The target is a bacterial 2Fe-2S ferredoxin-type domain-containing protein.

Target sequence: MPSIEFEAVGLLSEKWAEVPEGGDLVDVCDQVLAAIPFSCRSASCGTCHIEILEGADLFEPPSEAEADLLDLLDGPPNSRLACQARVKAGPGFIRIRPVNAPLR

Starting nanobody, numbered sequentially along the chain: QVQLQESGGGLVQPGGSLRLSCAASGSGIIIYLMGWYRQAPGKQREQVATIGRNGKTIYADSVKGRFTISRDNAKNTVYLQMNSLKPEDTAVYYCNAFGSYDDGYYFDSWGQGTQVTVSS

Backbone model:
């Protein structure tokens, strides 16, 4: 089952999760209080933009709406919107870096 | 704080045109996305058009071919040219800007909205 590392951001420590049956990344982030900011949760803003440093193939592919917005954001390779990403069930390791600093 | 000022709304007949403008003001900002959203009474706010710094755009299917978004990065201003307007385009139109300050913190700012009414 994939394990996920959410990198530390500034003074916020890294977080870890196990996602044995896969699922929506946003739920995992809420459970472990990952340092990924969210606003719209509907693929209409760039707030939850993340870079998948390892394990990009362990995610279901983005929808057309997610892919279109990611194209406008012109971010690093293997970018996703955390509010839209789904993790596949199965073995593996995922490492995630937030693109944006958290809201103050 | 980033401030957004919309202009250009009003009352227009079906088939007419309007041009909306939205200027973002603030010190030390980079705006990644600018866009227009609209909300009719009793409905959820919906995306109309969004434009990135690289000039790429997204349009709602209901406005493709009729609306054109553009931006002037030097002025931090976005425009929405609305042609062939229909009564169903009637809504409050909100400008949105997403970006970052020079210290790394992000902003997701909204204008106050400008009314567009399409009625004979």
């Amino acid at each position: 089952m994939p394990s996920i590392e959410f990198e530390a951001v500034g003074l916020l420590s890294e977080k870890w999760a196990e996602v044995p049956e896969g699922g929506d990344l946003v739920d995992v982030c809420d459970q472990v209080l990952a340092a990924i900011p969210f606003s719209c949760r509907s693929a209409s803003c760039g707030t939850c933009h993340i870079e998948i440093l390892e394990g990009a193939d362990l995610f279901e592919p983005p929808s057309e709406a997610e892919a279109d917005l990611l194209d406008l954001l012109d971010g690093p390779p293997n970018s996703r919107l955390a509010c839209q990403a789904r993790v596949k069930a199965g073995p593996g390791f995922i490492r995630i870096r937030p693109v944006n600093a958290p809201l103050r | 704080q980033v401030q957004l000022q919309e202009s250009g709304g009003g009352l227009v007949q079906p088939g007419g045109s309007l041009r909306l403008s939205c200027a973002a003001s603030g010190s030390g900002i980079i705006i990644y996305l600018m866009g227009w959203y609209r909300q009719a009474p009793g409905k959820q706010r919906e995306q109309v058009a969004t434009i990135g710094r690289n000039g790429k755009t997204i349009y709602a299917d209901s406005v493709k071919g009729r609306f054109t978004i553009s931006r002037d990065n030097a002025k931090n201003t976005v425009y929405l040219q609305m042609n062939s307007l229909k009564p169903e385009d009637t809504a409050v139109y909100y400008c949105n800007a997403f970006g970052s300050y020079d210290d790394g913190y992000y902003f997701d700012s909204w204008g106050q909205g400008t009314q567009v009414t399409v009625s004979s």

All structures here are modeled, and every verdict on binding is a prediction drawn from them, not a measurement.

The first mutant, Gly52→Ala + Phe98→Ile, ranks far worse than the starting design. The binder's Phe98, in CDR3, lies against target Gly46, Thr47 and Leu73, while Gly52 in CDR2 only grazes target Leu72. The mutant has no reliable placement on the target, and either the lost ring or the added methyl could be responsible.

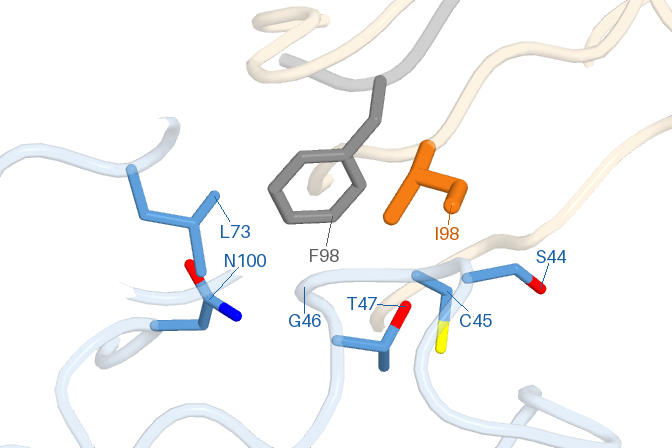
Phe98→Ile near target Gly46, Thr47 and Leu73, with the old side chain gray, the new one orange and target residues blue. Throughout, dashed lines are the polar contacts of just the one model drawn; the text follows the consensus of the predictions, so the two can differ.

Leu33→Asp is disfavored by the calculation. This CDR1 leucine rests on target Leu72 and Leu73, both helical residues. The model finds no convincing pose with aspartate, probably because burying a charge against two leucines is costly.

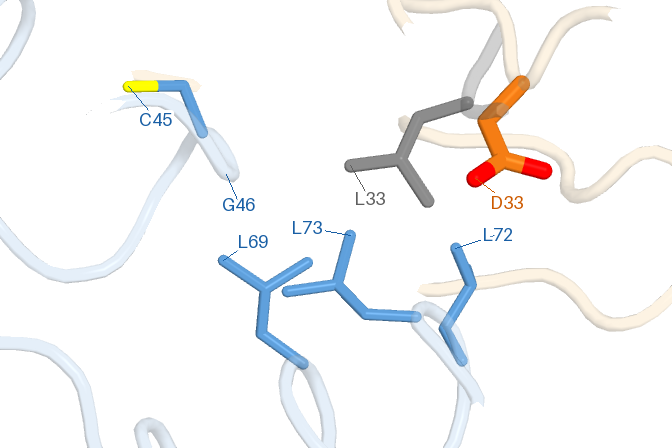
Leu33→Asp with target Leu69, Leu72 and Leu73.

With Thr50→Ser + Asn54→Arg, both in CDR2, predicted binding is weaker. Thr50 contacts target Leu72, and Asn54 hydrogen-bonds to the backbone of target Asp71. Serine lacks threonine's methyl, and arginine may be too long to keep that bond, but the pose is uncertain and the two effects cannot be separated.

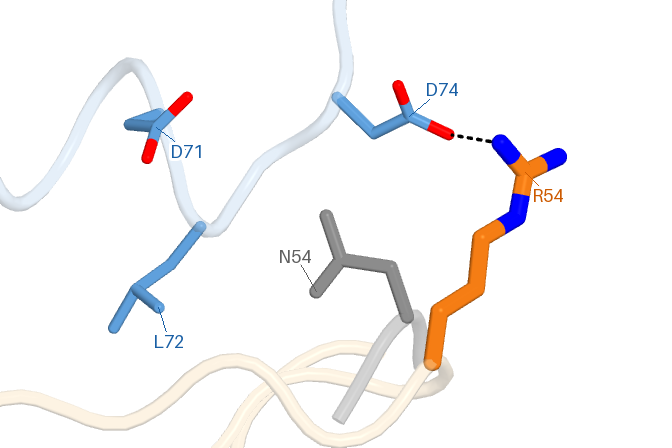
Asn54→Arg beside target Asp71, Leu72 and Asp74.

Gly52→Trp gives a poorer predicted binder, with no dependable pose. Glycine only brushes target Leu72, yet the space beside it may be too tight for an indole, or the loop may need glycine's backbone freedom.

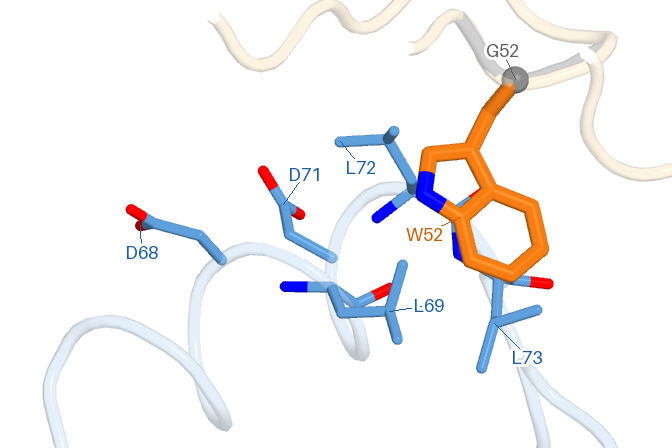
Gly52→Trp, laid onto the earlier design's pose, with target Asp71, Leu72 and Leu73.

Thr50→Gly + Ile58→Val ranks worse. Both original side chains touch target Leu72, and Ile58 also reaches Asp68. The mutant does not dock convincingly, plausibly because both mutations strip carbon from around the same leucine.

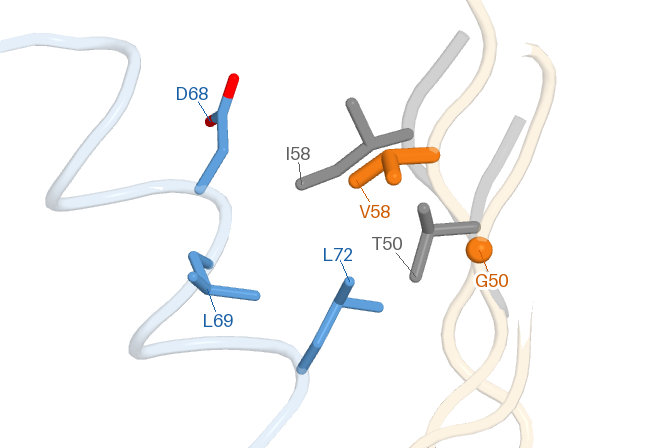
Thr50→Gly + Ile58→Val with target Asp68, Leu69 and Leu72.

Gly104→Ala, in CDR3, leaves the ranking about the same. Alanine skims target Ala101 just as glycine does. The binder's Tyr106 loses its packing on target Pro37, Thr47 and Leu103, without an evident penalty.

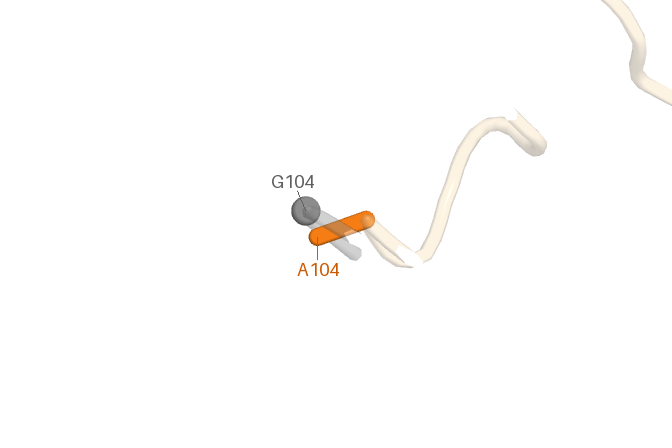
Gly104→Ala, with no target residue close enough to be drawn.

Tyr106→Phe + Asp108→Gln also makes little difference to predicted binding. Tyr106 spans target Pro37, Thr47, Pro102 and Leu103, whereas phenylalanine sits on Asn100. Gln108 keeps aspartate's hydrogen bond to target Ser39 and adds packing on Cys45, which the binder's Phe98 now reaches too. Gains and losses may cancel, and the starting design remains the running best.

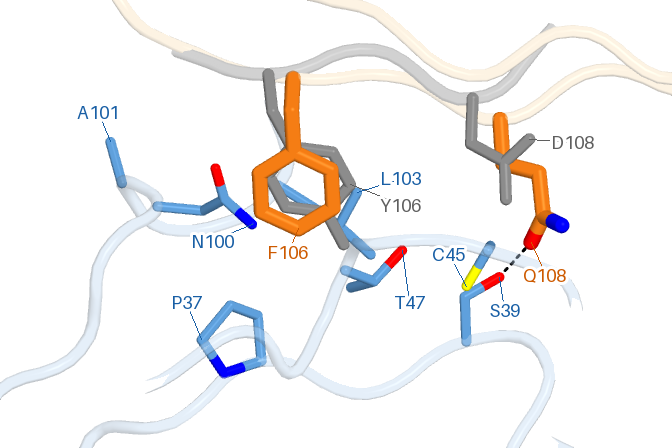
Tyr106→Phe + Asp108→Gln with target Pro37, Ser39, Cys45, Thr47 and Asn100.

The calculation disfavors Phe98→Leu + Tyr105→Leu and cannot place it with confidence. The mutant gives up two CDR3 rings, one on target Gly46, Thr47 and Leu73 and the other on target Arg104. Leucine is hydrophobic but has no flat face, which could matter at either site.

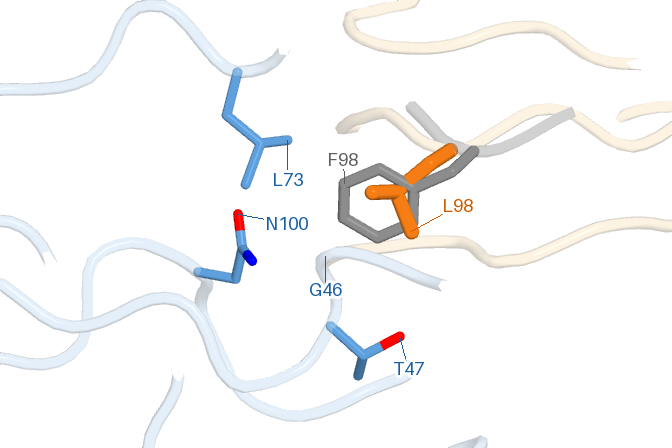
Phe98→Leu with target Gly46, Thr47, Leu73 and Asn100.

Phe98→Lys is a poorer predicted binder than the running best. No clear pose emerges. A flexible, charged chain is presumably a poor substitute for a ring on the uncharged patch of target Gly46, Thr47 and Leu73.

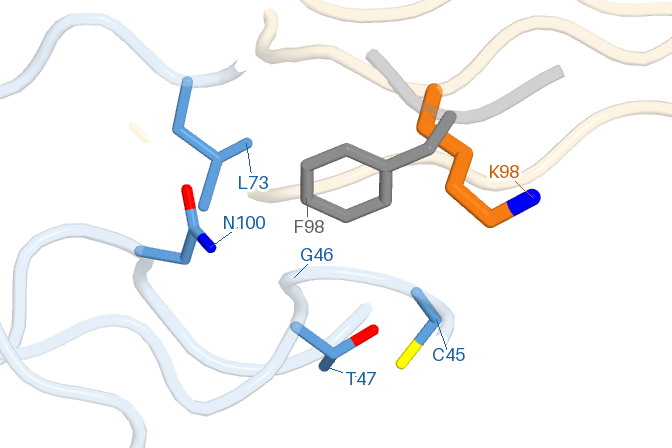
Phe98→Lys with target Gly46, Thr47 and Leu73.

Gly104→Ile ranks better and becomes the running best. Where glycine hardly meets target Ala101, Ile104 forms a backbone-to-backbone hydrogen bond with it, as does the binder's Tyr106. The binder's Tyr101 gains packing on target Leu103, while Tyr106 loses that contact and Tyr105 leaves target Arg104. Beta-branched residues favor an extended backbone, so isoleucine may set CDR3 up to pair with this target loop. That would also explain why alanine brings no gain.

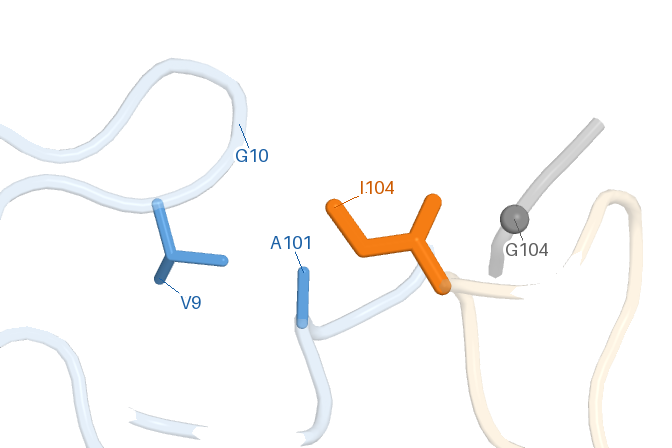
Gly104→Ile with target Val9, Gly10 and Ala101.

Phe98→Ile, now alone and on the Ile104 background, ranks far worse. The packing on target Gly46, Thr47 and Leu73 gives way to an unresolved pose. Hydrophobicity alone seems insufficient here, and the broad, flat ring is probably what fits. This mutation could account for the first mutant's drop, though Gly52→Ala remains untested by itself.

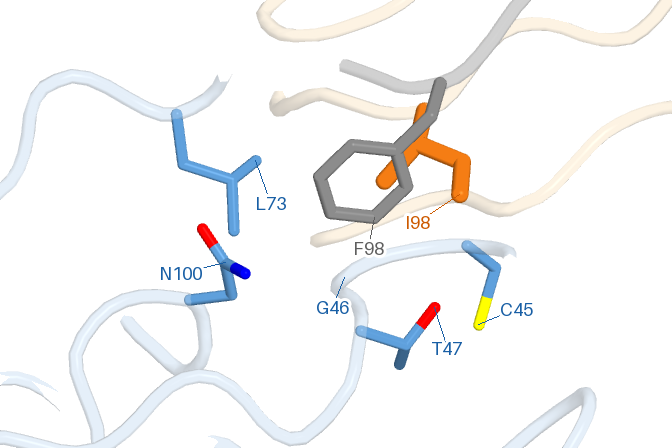
Phe98→Ile with target Cys45, Gly46, Thr47 and Leu73.

Predicted binding is weaker for Asn54→Leu. In the running best, Asn54 only lightly touches target Asp71, Leu72 and Asp74, and leucine keeps just the touch on Asp74. Elsewhere, Leu33 gains target Leu69 and Phe98 gains Cys45, but CDR3 loses the Ile104 hydrogen bond and Tyr105 packing at target Ala101, along with Tyr101's contact on Leu103. A small polar side chain may suit this acidic edge better, although the local contacts do not explain the distant changes.

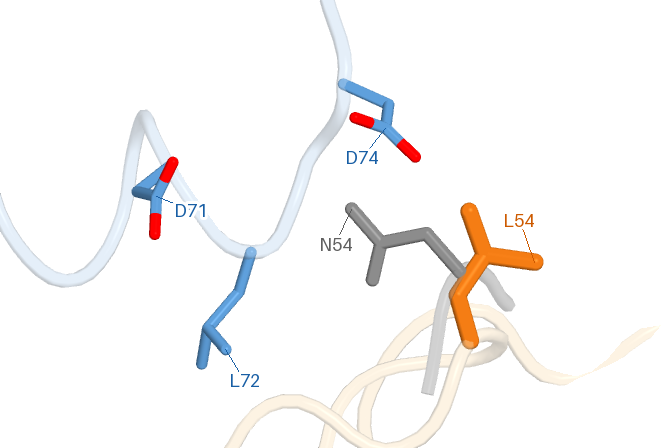
Asn54→Leu beside target Asp71, Leu72 and Asp74.

Phe98→Gln + Tyr105→Glu is heavily disfavored by the calculation and yields no trustworthy pose. Polar side chains replace both the ring on target Gly46, Thr47 and Leu73 and the ring that now covers target Ala101 and Leu103. Position 98 is already sensitive by itself, so the cost of Glu105 is unknown.

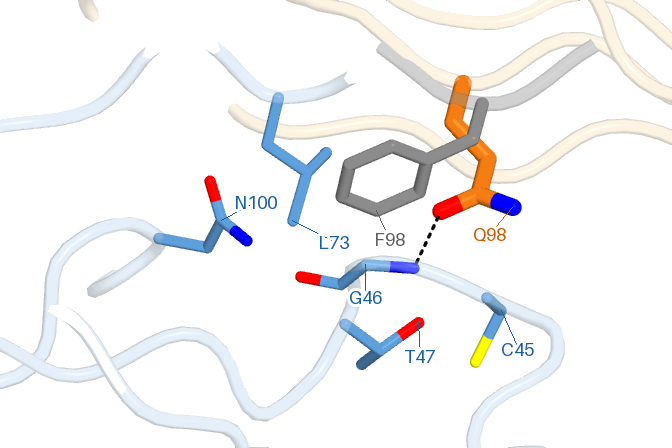
Phe98→Gln with target Gly46, Thr47 and Leu73.

Ile30→Thr + Asp108→Tyr is a better predicted binder and takes over as the running best. Position 30, in CDR1, has no consistent target contact before or after. Tyr108 trades the hydrogen bond to target Ser39 for packing across Ser39, Cys40 and Cys45, and the binder's Leu33 picks up target Leu69. The ring's wider coverage is a plausible contributor, but neither mutation is tested alone.

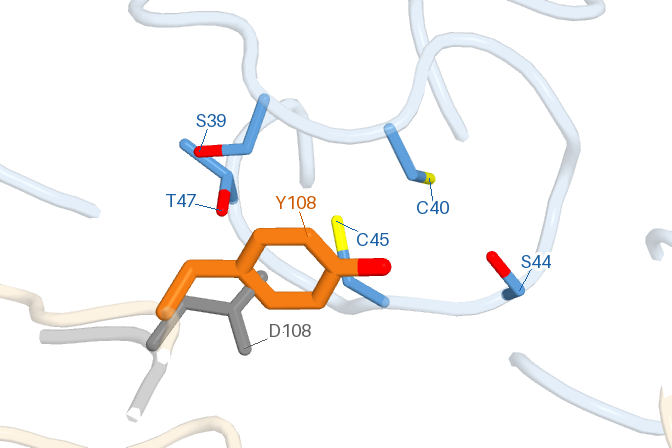
Asp108→Tyr with target Ser39, Cys40 and Cys45.

With Leu33→Pro, predicted binding is much weaker. Leu33 by now contacts target Cys45, Leu69, Leu72 and Leu73, and the proline mutant finds no settled position. Like aspartate, proline lacks leucine's nonpolar reach, and it may also distort the backbone.

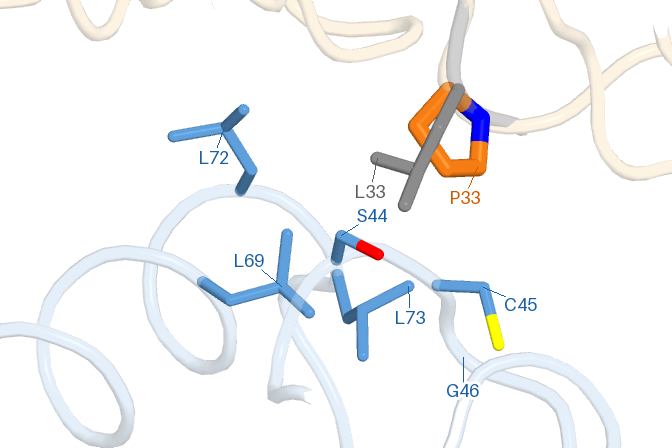
Leu33→Pro, laid onto the earlier design's pose, with target Cys45, Leu69, Leu72 and Leu73.

Ser100→Asn + Asp103→Thr is favored by the calculation and becomes the running best. Neither CDR3 position holds a lasting target contact in either design, and the only contact change is that Tyr108 loses target Cys40. The contacts do not explain the gain. An altered loop shape or one less negative charge near an acidic target might contribute.

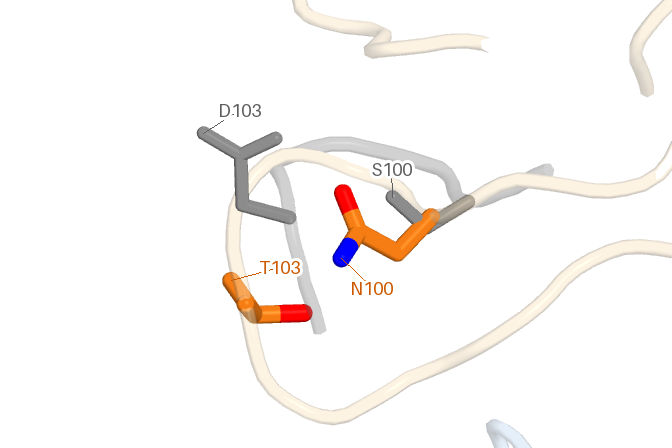
Ser100→Asn + Asp103→Thr, with no target residue close enough to be drawn.

This last mutant is the best overall, carrying Ile30→Thr + Ser100→Asn + Asp103→Thr + Gly104→Ile + Asp108→Tyr. It ranks far better than the start, and its predicted interface is moderately confident.

Final sequence: QVQLQESGGGLVQPGGSLRLSCAASGSGITIYLMGWYRQAPGKQREQVATIGRNGKTIYADSVKGRFTISRDNAKNTVYLQMNSLKPEDTAVYYCNAFGNYDTIYYFYSWGQGTQVTVSS

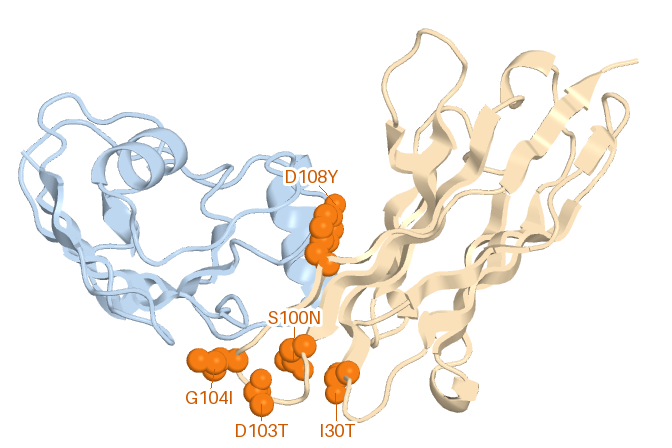
The final complex, with the target pale blue, the binder pale orange and side chains that differ from the start as orange spheres.

Against this target, the predictions favor nonpolar cover for the helical leucines Leu69, Leu72 and Leu73. The binder supplies it with Leu33, supported by Thr50 and Ile58, and with the ring of Phe98, which also covers target Gly46 and Thr47. Polar contacts border this core: Asn54 hydrogen-bonds to the backbone of target Asp71, Lys56 forms a salt bridge with its side chain, and framework Tyr37 hydrogen-bonds to the backbone of target Ser44. Lys56 and Tyr37 are never varied, so their importance is untested.

In CDR3, the predictions favor isoleucine at 104, with backbone pairing to target Ala101 and with Tyr105 and Tyr106 lying along that target loop. Tyr108 over target Ser39 and Cys45 is favored in combination with Thr30, as is the non-contacting pair Asn100 and Thr103. The changes to avoid are charge or proline at 33, non-aromatic replacements at 98, tryptophan at 52, leucine at 54, and trimming positions 50 and 58 together.